The binding site on this barstar family protein from Nocardioides poses a mixed chemical problem. Nonpolar side chains lie among charged groups, glycine-rich loops and exposed backbone, so a binder has to cover greasy surface while making up for the water it strips from polar atoms.

Target sequence: MTQVGPPTGPSAGLLAGPLGTIFDTDLVAGVHLWSSALDVDYVRGVVRRGGWRFGHLDGSRVVTVEDLHDAISGALGFPSYYGRNLDALADCLADCDGSQLLLWDDWGGLARTEPRVTAIVLDLLGASRVTTLLRGAGAAPTGGGFLRVS

The starting design is a 79-residue minibinder: SISEEEAIERLQEMILIGILPTPEGLDVFAYDPEEDMYKTIFVPAPTNEEAIEALERFRRAGIITEAIKRRLIERVRRR

Predicted starting complex, target first:
Amino acid sequence: MTQVGPPTGPSAGLLAGPLGTIFDTDLVAGVHLWSSALDVDYVRGVVRRGGWRFGHLDGSRVVTVEDLHDAISGALGFPSYYGRNLDALADCLADCDGSQLLLWDDWGGLARTEPRVTAIVLDLLGASRVTTLLRGAGAAPTGGGFLRVS
Amino acid sequence: SISEEEAIERLQEMILIGILPTPEGLDVFAYDPEEDMYKTIFVPAPTNEEAIEALERFRRAGIITEAIKRRLIERVRRR
């Protein structure tokens, strides 16, 4: 129990402490890129000691929309009557409180096979009170990945 | 550099991660699933009016929703 970040807002306190460095990318609030290699069991411990619920979405098994509904409903504890569509996802996310963190590991699988669905899901997560960390996909930009509008 | 029309075309094929307003403009972060790479597009917009107009063009192009645009405008006004 070494170090837990101060609770100064849902994402700031957890993300500034022992969880390491995160891009604070404001997609809308609450969805963040995370490059840390910290073990999931350690992350779960830190998050739960902070008084938060922790959900782990293991994206290595998520390449179809059906896989997504299985994984996210399990990670966030949706009820057994969950309708397994994007409207149902929005409804269930609206019921999540503001003390829940979702870690989506290897999120690139769905992103590559269903990019438009993934974009909608990130939109829904960002509009919800769930704090989402995305890790395990994508190389940092190289020279051609930095562009300027003129 | 690229035109805004070209930026919008590229963003329509990627997954928007976020838009960060800065005093000089908008930093647009997206994931390119074909290259498995993050891309950063900077849109110069030193005035709030310019930034808000760029966000409206992104909304018209389907890059962001109206709700996201409204949240970003609030952040632009505080940058």
């Amino acid at each position: 129990m070494t170090q837990v970040g101060p609770p100064t807002g849902p994402s700031a306190g957890l993300l500034a402490g022992p969880l390491g460095t995160i891009f604070d990318t404001d997609l809308v609030a609450g969805v963040h890129l995370w490059s840390s290699a910290l073990d999931v069991d350690y992350v779960r411990g830190v998050v739960r000691r902070g008084g938060w619920r922790f959900g782990h979405l293991d994206g290595s098994r998520v390449v179809t929309v059906e896989d997504l509904h299985d994984a996210i409903s399990g990670a966030l504890g949706f009820p057994s009557y969950y309708g397994r569509n994007l409207d149902a996802l929005a409804d269930c996310l609206a019921d999540c409180d503001g003390s829940q963190l979702l870690l989506w590991d290897d999120w690139g699988g769905l992103a590559r096979t269903e990019p438009r669905v993934t974009a909608i899901v990130l939109d829904l997560l960002g509009a919800s009170r769930v704090t989402t960390l995305l890790r395990g996909a994508g190389a940092a930009p190289t020279g051609g990945g930095f562009l300027r509008v003129s | 550099s690229i035109s805004e029309e070209e930026a919008i075309e590229r963003l329509q094929e990627m997954i928007l991660i976020g838009i960060l307003p800065t005093p000089e403009g908008l930093d647009v972060f997206a994931y390119d699933p074909e290259e498995d790479m993050y891309k950063t597009i900077f849109v110069p917009a030193p005035t709030n009016e310019e930034a808000i107009e760029a966000l409206e063009r992104f909304r018209r192009a389907g890059i962001i929703t109206e709700a996201i645009k409204r949240r970003l405008i609030e952040r632009v006004r505080r940058r």

All structures, and every judgement of whether binding rises or falls, come from computation and have not been checked by experiment. Each mutant is compared with the baseline, the best design up to that point.

## R71Y

R71, in the binder's third helix, rests against target V28 and hydrogen-bonds to the backbone of target G126. With tyrosine here, the modelled interface deteriorates, and arginine stays. Y71 loses both contacts and only grazes target D26, which suggests that a rigid ring fits this spot poorly.

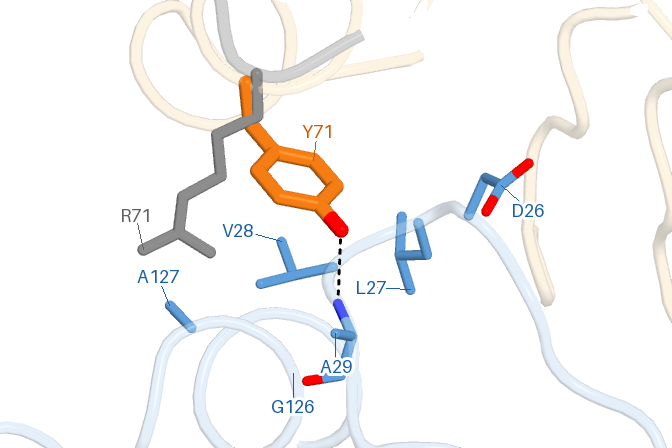
R71Y near target D26, V28 and G126, with the old side chain gray, the new one orange and target residues blue. Dashes in these pictures mark polar contacts in a single prediction; the discussion ignores those that don't recur across predictions.

## D36N

Binder D36, in strand 3, forms a salt bridge with target R112 and hydrogen-bonds to the backbone of target G138 and A139. The modelled interface deteriorates on substitution with asparagine, so the baseline stands. N36 is left with a hydrogen bond to target R112. The neutral amide may be a poorer partner for both the arginine and the loop.

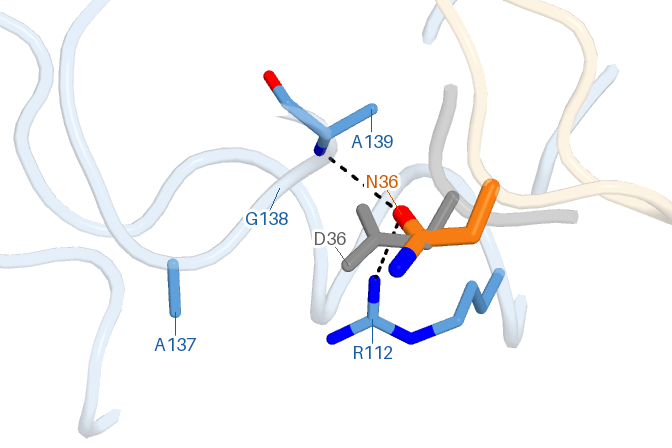
D36N with target R112, G138 and A139.

## L16A

This substitution shortens L16, a side chain on binder strand 1 that lies against target L27. The modelled interface deteriorates sharply, and leucine is retained. A16 makes no lasting contact with the target, probably because a methyl group cannot fill the nonpolar space that leucine occupies.

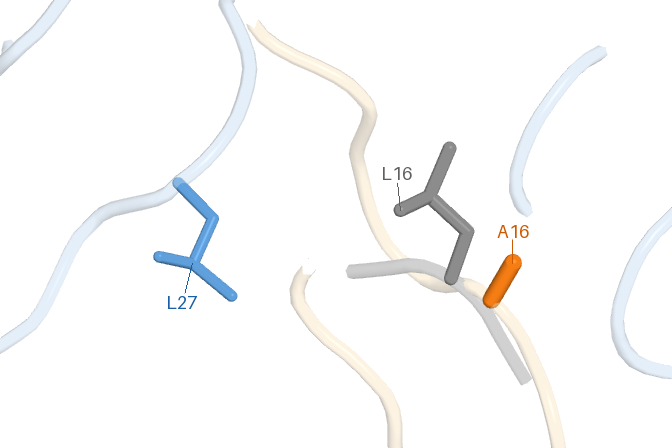
L16A beside target L27.

## A7M

A7, in the binder's first helix, only brushes target V149. Methionine makes the modelled interface deteriorate and is dropped. M7 does reach target V149 more fully, and binder I68 gains contact with target D123, so the contacts do not explain the result.

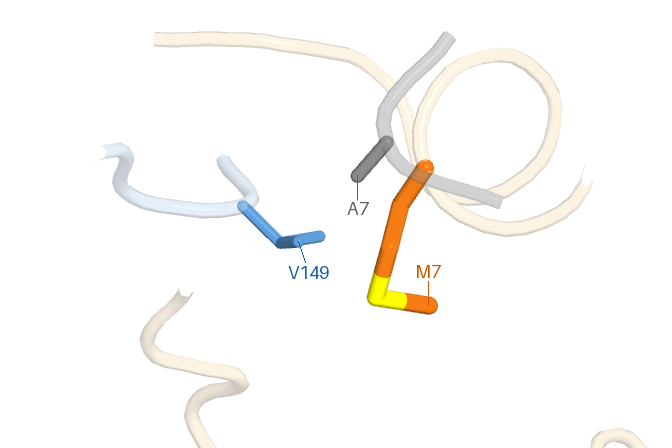
A7M beside target V149.

## K39W

K39 sits in binder strand 3, against target G145. When it becomes tryptophan, the modelled interface improves, and this mutant is the new baseline. W39 spreads across target G145, F146 and L147, while binder Y38 gains a backbone hydrogen bond with target G145. The broad indole plausibly covers the target strand better than lysine and steadies the pairing of the backbones.

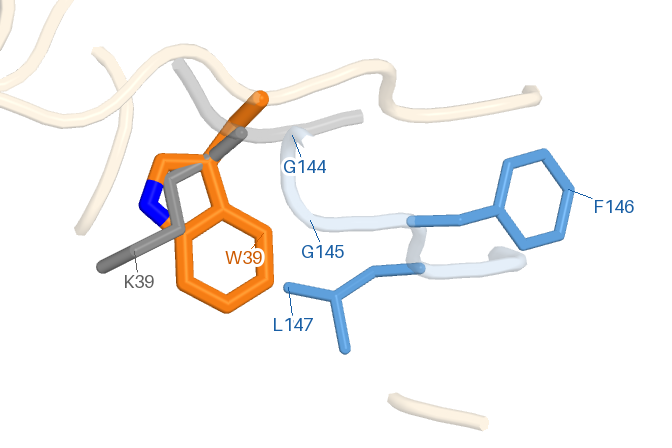
K39W along target G144, G145, F146 and L147.

## D36N with W39 present

In this baseline, binder D36 touches target G138 and hydrogen-bonds to the backbone there and at target A139, without a steady salt bridge. Asparagine again causes the modelled interface to deteriorate, so aspartate remains. N36 keeps the G138 contacts but loses the bond to A139. A broken salt bridge therefore cannot explain both D36N results, although longer-range attraction or the local backbone shape might.

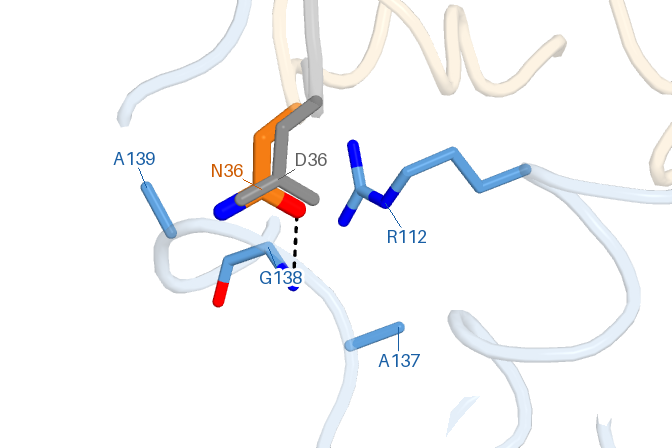
D36N near target R112 and A137 to A139.

## I41M

Binder I41, in strand 3, has only glancing contact with target L147 and V149. Methionine leaves the modelled interface essentially unchanged and is not carried forward. M41 settles against target L147, while binder V43 takes over from P44 in touching target V149. This looks like an even exchange of packing.

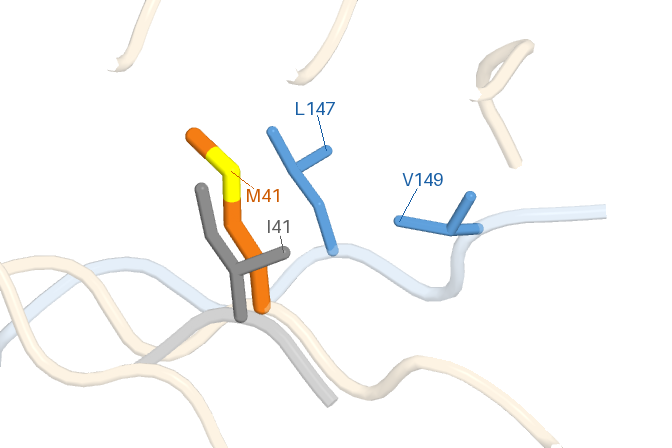
I41M with target L147 and V149.

## L72V

L72, in binder helix 3, has no persistent partner on the target. The modelled interface holds level with valine, and the baseline keeps leucine. V72 is equally uninvolved, which probably accounts for the tolerance. Binder D36 loses its packing against target G138 and its bond to target A139, so that bond alone is unlikely to explain the preference for aspartate.

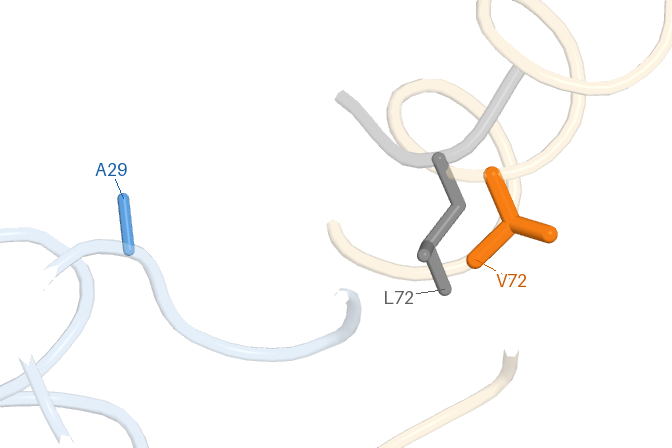
L72V with target A29.

## Y38W

Y38, in binder strand 3, nestles among target L33, W107, A137 and G138. It also hydrogen-bonds to target W107 and to the backbone of target A137 and G145. With tryptophan, the modelled interface deteriorates markedly, and tyrosine stays.

W38 keeps much of the packing and bonds to the backbone of target A139, but loses the bonds to W107 and A137. Binder I15 and I17 also lose contact with target W107 and L33, respectively. The larger ring, which lacks a hydroxyl, seems to disturb a closely fitted cluster.

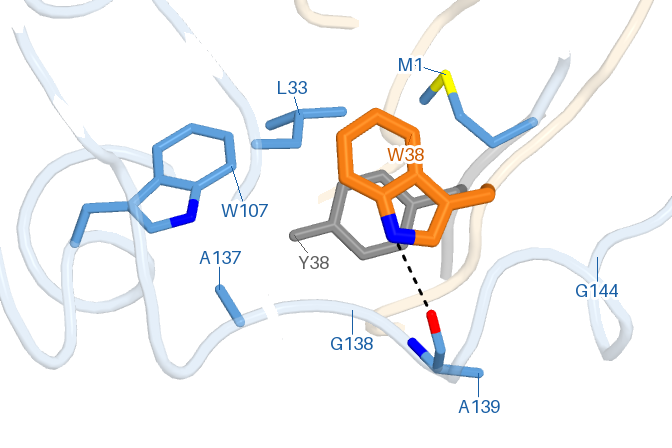
Y38W among target L33, W107 and A137 to A139.

## G18N

G18, in binder strand 1, has no side chain and no stable contact with the target. The modelled interface improves greatly with asparagine, which joins W39 in the baseline. N18 hydrogen-bonds to the backbone of target V31. Elsewhere, binder S1 bonds to target S150, and binder Y38 shifts its packing from target G138 to A139 and P141. A short amide appears to have the reach and polarity to satisfy this stretch of target backbone.

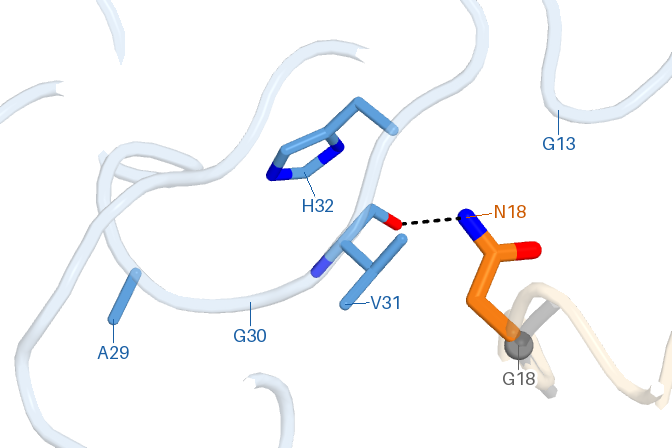
G18N near target G13, G30, V31 and H32.

## N18Y

Tyrosine now replaces binder N18, the partner of the target V31 backbone. The modelled interface deteriorates steeply, so asparagine is kept. Y18 lies against target G13, V31 and H32, but the hydrogen bond is gone. Together with the glycine comparison, this suggests that the position rewards a well-placed polar group more than added surface.

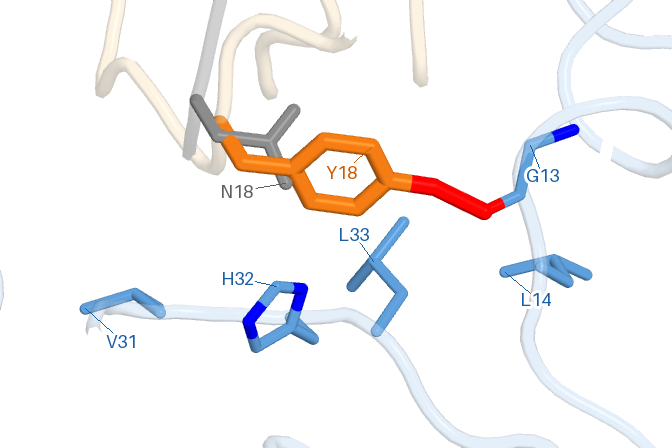
N18Y near target G13, V31 and H32.

## I68Q

I68, in binder helix 3, leans on target G126 and A127. On changing it to glutamine, the modelled interface deteriorates, and the baseline is retained. Q68 instead touches and hydrogen-bonds to target D123. Binder R71 also pairs with D123 and gives up its bond to target G126. The new polar contacts apparently do not repay the loss of nonpolar cover at the end of the target helix.

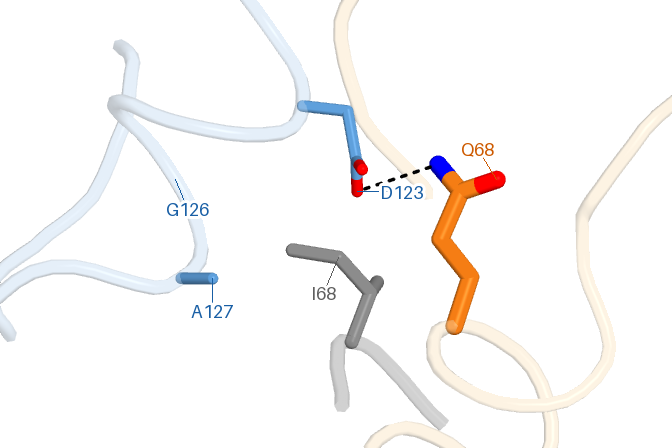
I68Q with target D123, G126 and A127.

## L20H

Binder L20, in strand 1, makes no sustained contact with the target in this baseline. Histidine leaves the modelled interface about the same and is not adopted. H20 finds no partner either, which may be why its polarity matters little. A hydrogen bond appears between binder Y31 and target R112 without evident benefit.

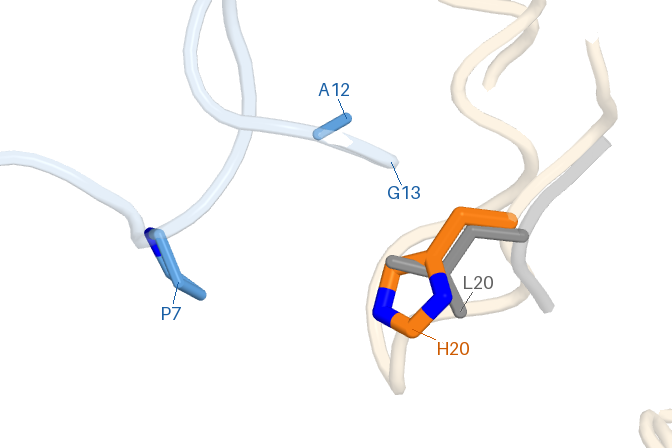
L20H with target P7, A12 and G13.

## T65S

T65, in a binder loop, touches and hydrogen-bonds to target D123. Serine improves the modelled interface and enters the baseline. S65 keeps a side-chain hydrogen bond to D123 and adds one from its backbone, while binder I68 gains contact with D123 and binder L20 with target A12. Removing threonine's methyl group may let the loop present its backbone to the carboxylate.

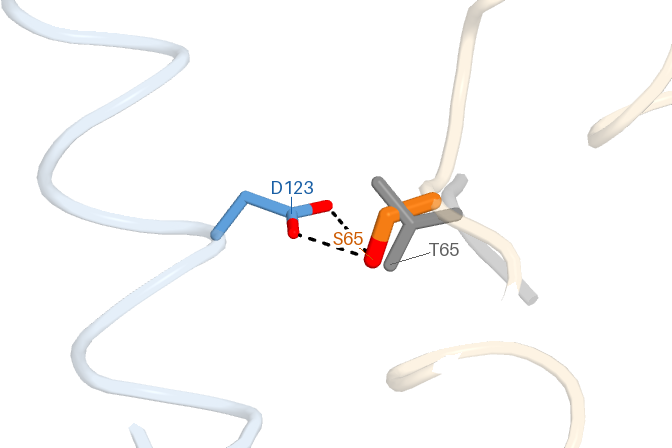
T65S beside target D123.

## R71E

Binder R71 now contacts target A127 and hydrogen-bonds to the backbone of target G126, A127 and S128. Glutamate reverses its charge. The modelled interface is little changed, and the baseline keeps arginine.

E71 has no regular target contact, though the backbone of binder M14 gains a bond to target R116 and binder F29 meets target A12. These gains may compensate, or arginine's bonds may be worth little. The earlier tyrosine result could thus reflect the ring itself or the different baseline.

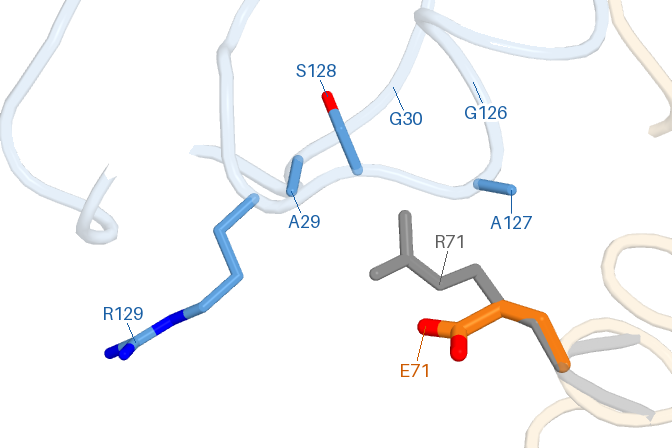
R71E near target G126, A127, S128 and R129.

## I68Q with S65 present

Binder I68 now lies against target D123 as well as G126 and A127. Once more the modelled interface deteriorates with glutamine, and isoleucine stays. Q68 leaves G126 and A127 and hydrogen-bonds to D123, which also forms a salt bridge with binder R71 and loses its bonds to binder S65. Lost packing is the likely cause common to both I68Q mutants, perhaps compounded here by competition for the carboxylate.

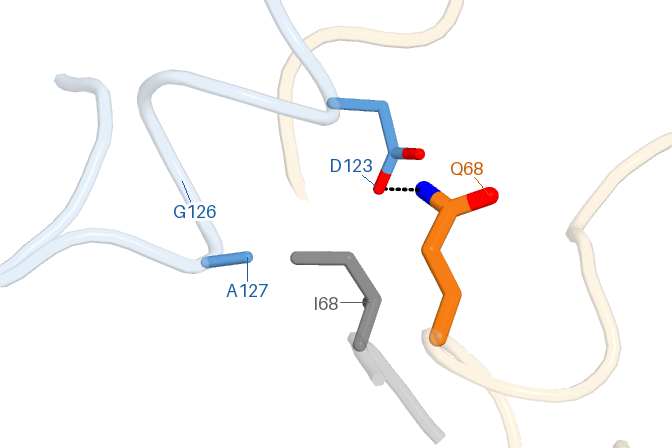
I68Q near target D123, G126 and A127.

## The resulting design

The best design of the series carries K39W, G18N and T65S. Its modelled interface improves greatly on that of the starting design and is predicted with confidence.

Final sequence: SISEEEAIERLQEMILINILPTPEGLDVFAYDPEEDMYWTIFVPAPTNEEAIEALERFRRAGIISEAIKRRLIERVRRR

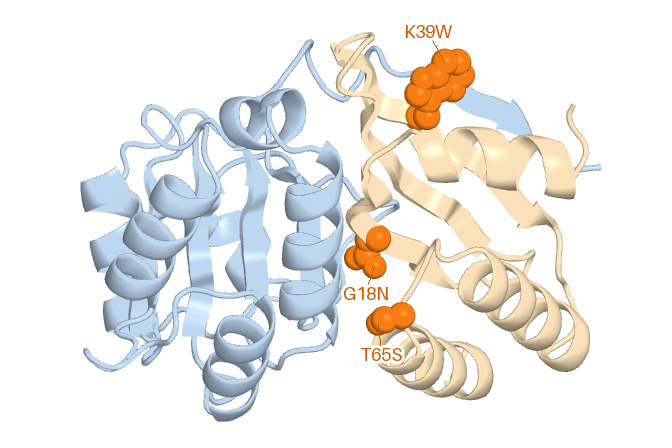
The whole final complex, with the target pale blue, the binder pale orange and the substituted side chains N18, W39 and S65 as orange spheres.

## What this target wants from a binder

The predictions favor a binder whose third strand pairs with the backbone of target G145 to V149, here through Y38, T40 and F42. Along that binder strand they prefer aspartate at 36, tyrosine at 38 against target L33 and W107, and a broad aromatic side chain at 39.

On binder strand 1, they favor a short amide at 18 to meet the backbone of target V31, and leucine over alanine at 16, although L16 has no steady target contact in the final model. Around target D123 to A127, they favor a small hydroxyl side chain at binder position 65 and a nonpolar one at 68.

The substitutions predicted to cost most are alanine at 16, tyrosine at 18 and tryptophan at 38. Methionine at 7, asparagine at 36, glutamine at 68 and tyrosine at 71 are also best avoided, whereas I41M, L72V, L20H and R71E make little difference. Across these models, added contact helps only in some positions, and a snug fit with well-placed hydrogen bonds often appears to count for more than bulk.